Editing a nanobody against a bacterial phosphatidylinositol-4-phosphate 5-kinase

The target is phosphatidylinositol-4-phosphate 5-kinase from Allomuricauda eckloniae, possibly a single domain of it: MIQKQLKHKTAGEYLTFTNAKGSQMHYVGQVKNGKANGFGVAILSTGSRYVGDWKDNQRNGEGSFYWADGEYYTGHYVNDKRSGKGTYHWPNGEKFVGFWKDDERTGEGAFYGKKGDLVASGVWNHDELVVTNKP

The starting binder is this nanobody: QVQLQESGGGLVQAGGSLRLSCAASGSGLRFNPMGWYRQAPGKEREFVAAITFFGSAKYADSVKGRFTISRDNAKNTVYLQMNSLKPEDTAVYYCAVGDIPRGGRVYWGQGTQVTVSS

The site combines aromatic residues on the target's strands (W67, W90, F111, W124) with acidic ones on its strands and loops (D69, E71, E94, E104, D127, E128). All three binder loops, CDR1 to CDR3, reach it. Numbering runs sequentially along each chain, without an antibody scheme.

Every structure and binding effect here is computed, and none is measured in a laboratory. Each step makes one edit to the working design, the best so far, and is judged against it.

What does F53V do in CDR2? Prediction: binding is greatly improved. The binder's F53 packs against target V119, whereas valine has no steady contact. Binder F31 gains a backbone hydrogen bond to target R105, while binder R102 loses its salt bridge to D69. Removing the ring may let CDR1 settle better. F53V enters the working design.

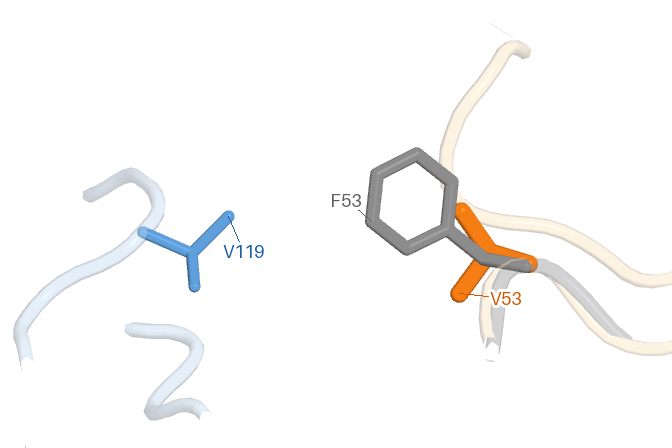
F53V beside target V119, with the old side chain gray, the new one orange and target residues blue. Here and below, any dashes link polar atoms that lie close in one sampled model; some don't hold up in repeat predictions, and the text doesn't count them.

How does L29Y fare in CDR1? Prediction: it scores far below the working design. Tyrosine keeps leucine's packing on target E128 and adds a hydrogen bond, but binder F31 loses its backbone bond to target R105. The larger ring may displace the loop, so L29 stays.

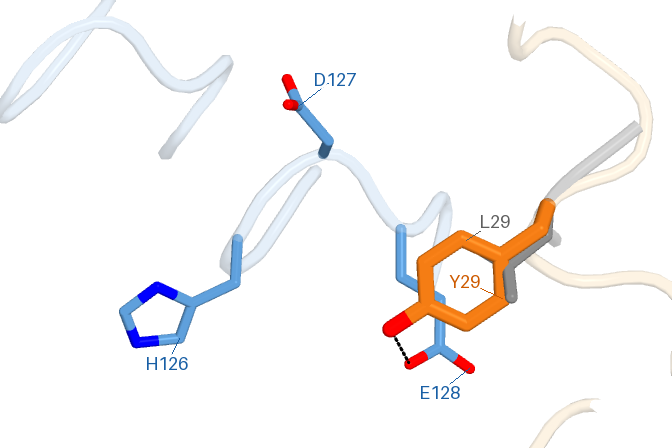
L29Y with target H126, D127 and E128.

What follows from F31V in CDR1? Prediction: the modelled interaction gets much weaker. The binder's phenylalanine lies against target F111, A120, W124 and L129, and with valine no reliable pose emerges. Valine is probably too short to cover this hydrophobic patch.

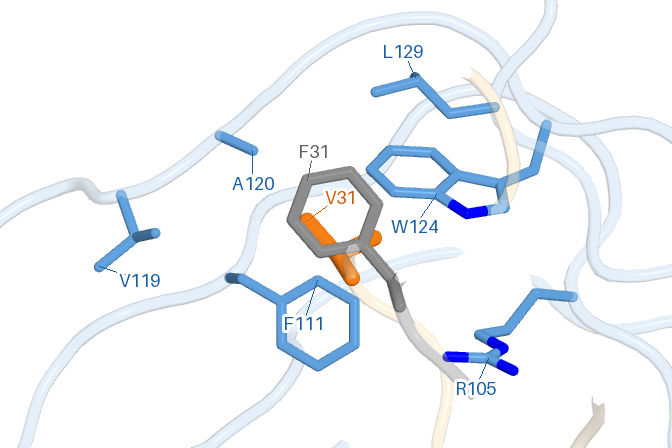
F31V with target R105, F111, V119, A120, W124 and L129.

What is the effect of R105K in the binder's CDR3? Prediction: binding is sharply reduced. Arginine makes a salt bridge to target E104 and both packs against and hydrogen-bonds to H126. Lysine keeps E104 but loses H126, and binder G28 and D99 lose their bonds to L129 and R82. Arginine's broad, flat tip seems to matter beyond its charge.

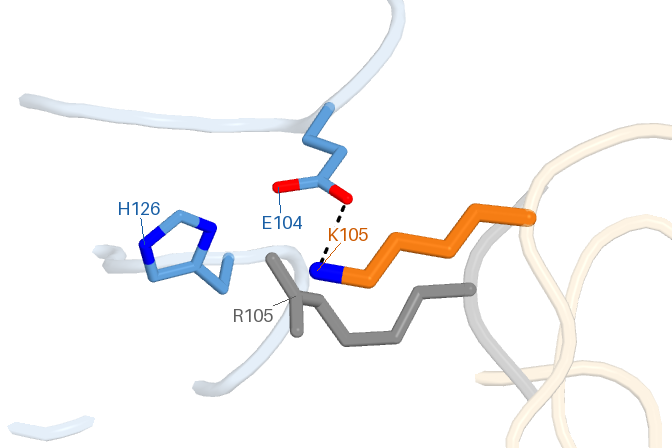
Binder R105K with target E104 and H126.

How does G28R compare in CDR1? Prediction: it scores below the working design. Glycine makes a backbone hydrogen bond with target L129, while arginine only grazes L129 and V130. Binder L29 also leaves E128, although V53 and R102 gain contacts. The long side chain may fit poorly here, and G28 stays.

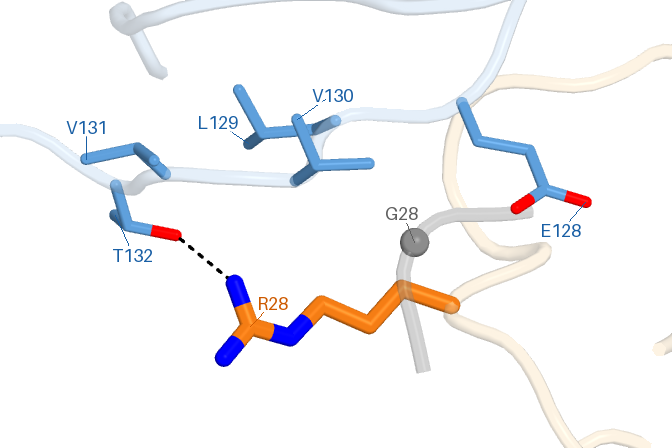
G28R with target E128 through T132.

What happens with R102W in CDR3? Prediction: the edit is very harmful. The binder's arginine rests on target W67, forms a salt bridge with E71 and hydrogen-bonds to Y88. Tryptophan yields no dependable pose, plausibly because its neutral ring cannot pair with the acid.

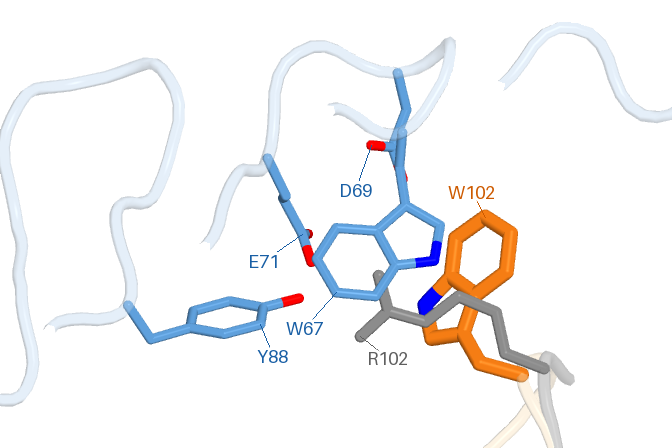
R102W laid onto the earlier pose, with target W67, D69, E71 and Y88.

What does F31E do in CDR1? Prediction: binding is greatly reduced. The ring's contacts with target F111, A120, W124 and L129 give way to an uncertain pose. Burying a charge there is likely costly, and together with valine this suggests a need for a large nonpolar side chain.

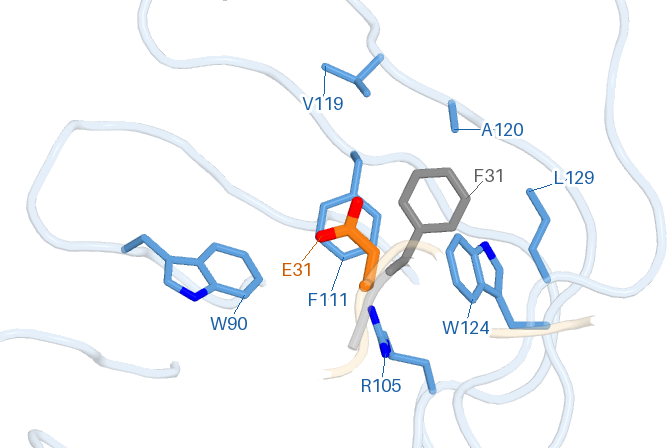
F31E laid onto the earlier pose, with target W90, R105, F111, V119, A120, W124 and L129.

How does G28F fare in CDR1? Prediction: the modelled interaction weakens greatly. Phenylalanine packs on target E128, but glycine's bond to L129 disappears. Binder L29 loses E128, and binder R105 loses its hydrogen bond to H126. As with arginine, bulk seems to disturb neighbouring contacts.

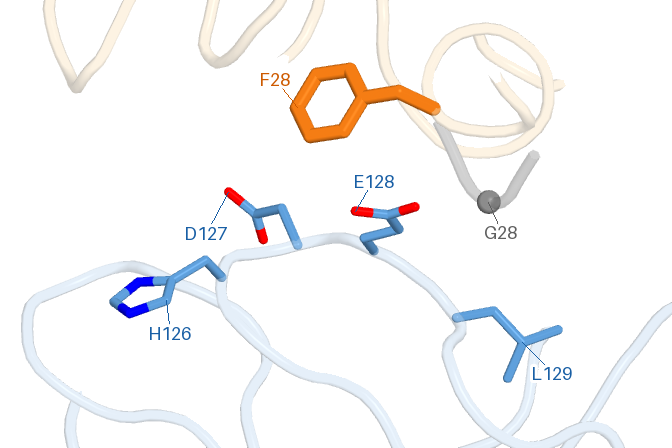
G28F with target H126 through L129.

What comes of N32S in CDR1? Prediction: it scores far below the working design. The binder's asparagine hydrogen-bonds to target R105 and the backbone of D127, and the serine variant cannot be placed with confidence. Serine may be too short to bridge the two.

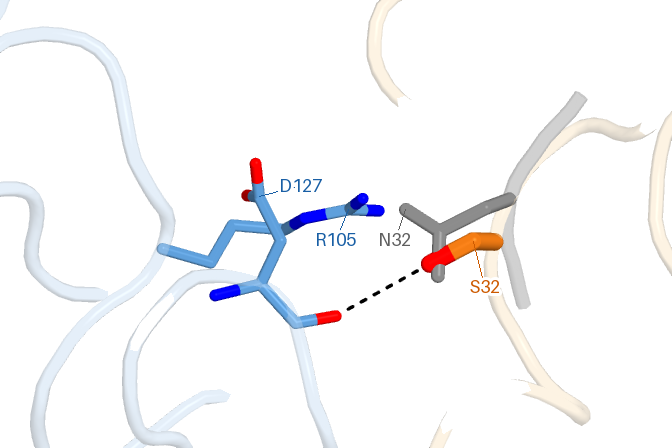
N32S with target R105 and D127.

What is the effect of S27M in CDR1? Prediction: it is strongly harmful. Serine has no steady contact, and methionine packs on target E128. However, binder G28 loses its bond to L129 and L29 its packing on E128. Methionine may pull the loop out of position, at a cost that new bonds from binder R102 do not repay.

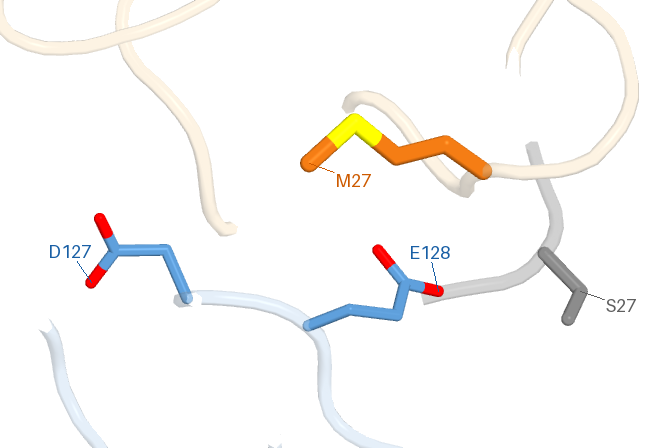
S27M with target D127 and E128, the old binder laid onto the new pose.

How does N32E compare in CDR1? Prediction: binding is heavily reduced. Asparagine's bonds to target R105 and D127 are replaced by no trustworthy pose. Glutamate is longer, cannot donate a side-chain hydrogen bond and brings negative charge near D127 and E128. With serine, it points to a need for asparagine's particular reach and amide group.

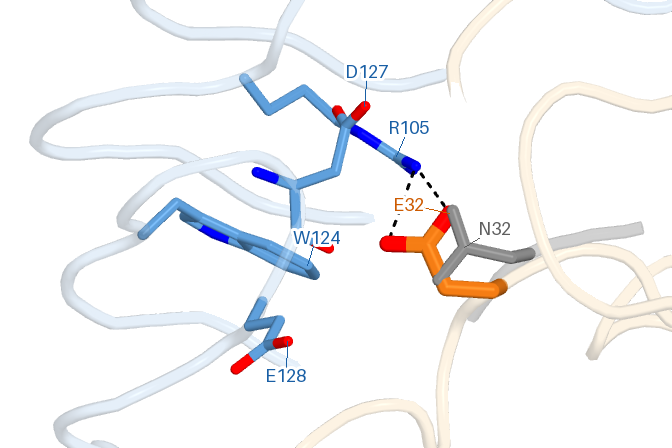
N32E with target R105, W124, D127 and E128.

What happens with L29K in CDR1? Prediction: the modelled interaction becomes far weaker. Leucine packs on target E128, and lysine gives no convincing pose despite its opposite charge. Given tyrosine's result too, leucine's shape may help organise the loop, though the contacts do not establish this.

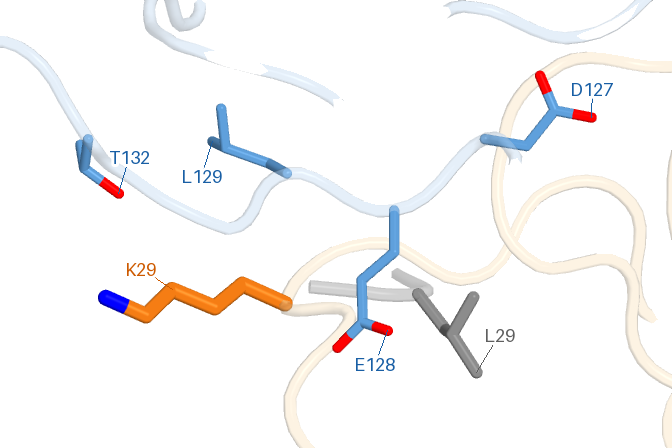
L29K laid onto the earlier pose, with target D127, E128, L129 and T132.

What follows from R102Y in CDR3? Prediction: it scores far below the working design. Tyrosine could in principle stack and hydrogen-bond, as arginine does with target W67 and Y88, yet its pose is unresolved. Like tryptophan, it lacks the positive charge that E71 appears to need.

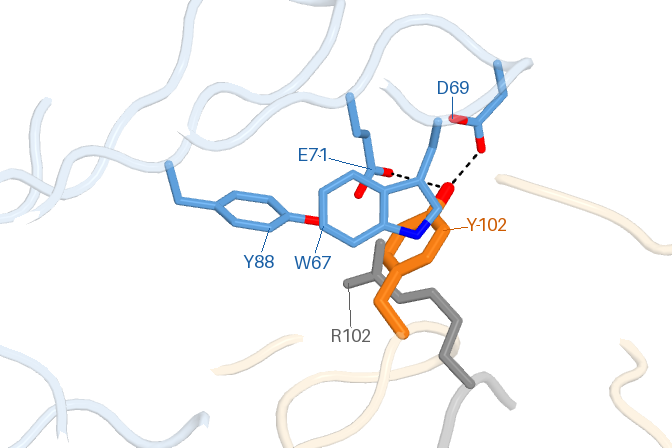
R102Y with target W67, D69, E71 and Y88.

What does F54I do in CDR2? Prediction: binding is improved. Phenylalanine touches target W90, E94 and F111, while isoleucine lies against W90, P91 and N92. Binder V53 now reaches W90 and F111, and F31 adds V119, though K58 stops packing on D69. The smaller side chain seems to let its neighbours close in. F54I joins the working design.

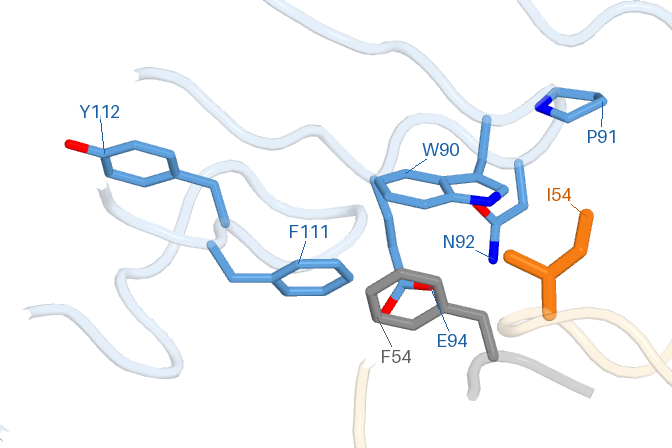
F54I with target W90, P91, N92, E94, F111 and Y112.

How does G28N fare in CDR1? Prediction: the modelled interaction gets stronger. Glycine's backbone bond to target L129 gives way to one with E128. Binder S27 also bonds to E128, and R30 gains a salt bridge to E94 and packing on F111. Binder L29 loses E128 and Y107 loses H126.

Arginine and phenylalanine at position 28 also give up L129, so that loss alone cannot explain their results. A compact polar residue may permit a better loop arrangement, although only asparagine is tested alongside I54. G28N is carried forward.

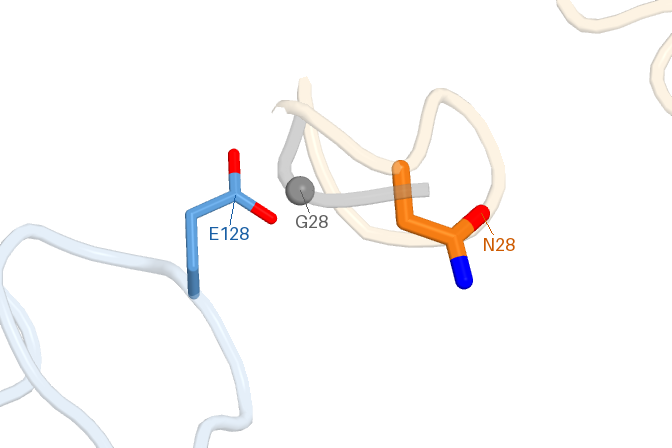
G28N with target E128, the old binder laid onto the new pose.

What comes of G104E in the binder's CDR3? Prediction: the edit is harmful. Glycine sits lightly against target D102, D103 and E104, while glutamate only brushes K21. Binder R102 and R105 lose backbone bonds to target R82 and E104, and F31 loses V119. Charge repulsion or lost flexibility could be responsible, and G104 stays.

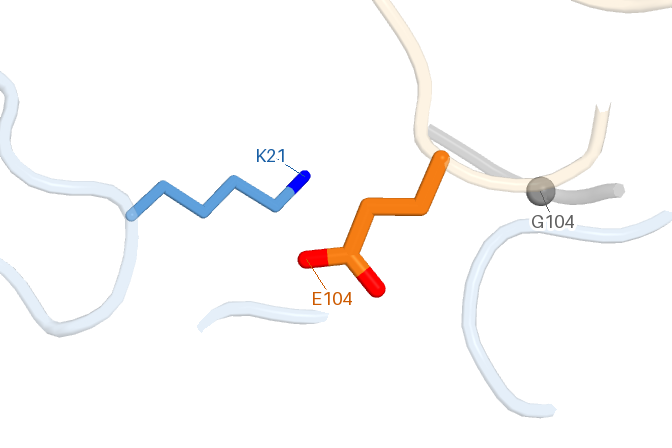
Binder G104E with target K21, the old binder laid onto the new pose.

What is the effect of G26A in CDR1? Prediction: binding is reduced. Glycine just reaches target E128, and alanine has no steady contact. Binder V2 picks up E128, but N28 and N32 lose their bonds to it, and N32 also loses target R105. The loop may rely on glycine's backbone freedom, so G26 stays.

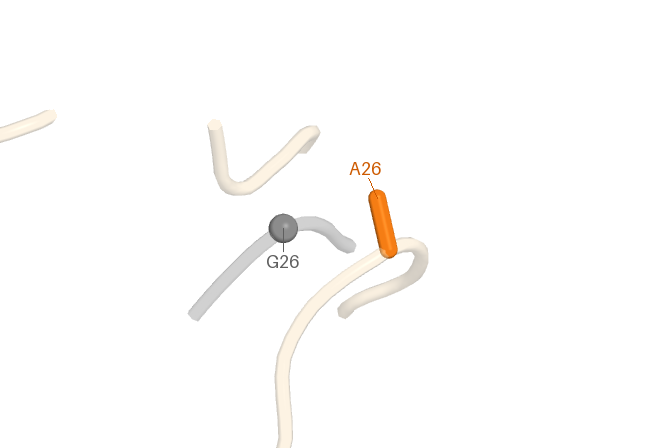
G26A, with no target residue close enough to be drawn.

The best design carries F53V, F54I and G28N. It scores far above the start and has a confidently predicted interface: QVQLQESGGGLVQAGGSLRLSCAASGSNLRFNPMGWYRQAPGKEREFVAAITVIGSAKYADSVKGRFTISRDNAKNTVYLQMNSLKPEDTAVYYCAVGDIPRGGRVYWGQGTQVTVSS

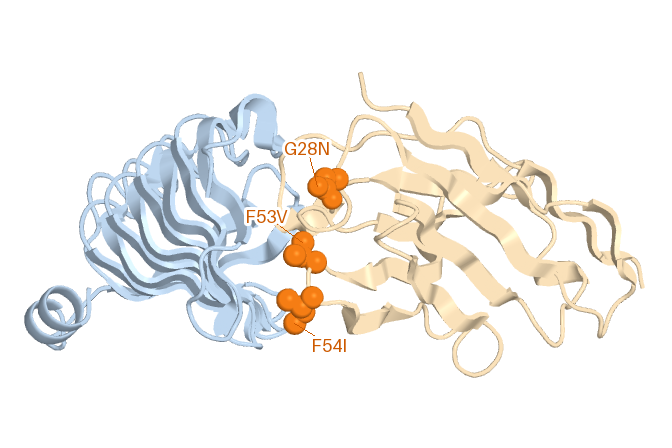
The final complex, with the target pale blue, the binder pale orange and side chains that differ from the start as orange spheres.

For this target, the predictions favor a large aromatic side chain at binder position 31, covering F111, V119, A120 and W124, and asparagine at 32, bonding to target R105, D127 and E128. They favor arginine at binder 102, against W67, D69, E71 and Y88, and at binder 105, against E104 and H126. Binder R30 and K58 add salt bridges to E94 and D69, though neither is tested by an edit.

Around target W90, the predictions prefer branched aliphatic residues to phenylalanine at binder 53 and 54. Near E128, they favor G26, S27, N28 and L29 in the binder, and in CDR3 they prefer glycine to glutamate at 104. They weigh against bulky additions at 27 to 29, a small or charged residue at 31, and aromatic or lysine substitutes where tried for the CDR3 arginines. A new contact alone is a poor guide, since an edit can add one while its neighbours lose theirs.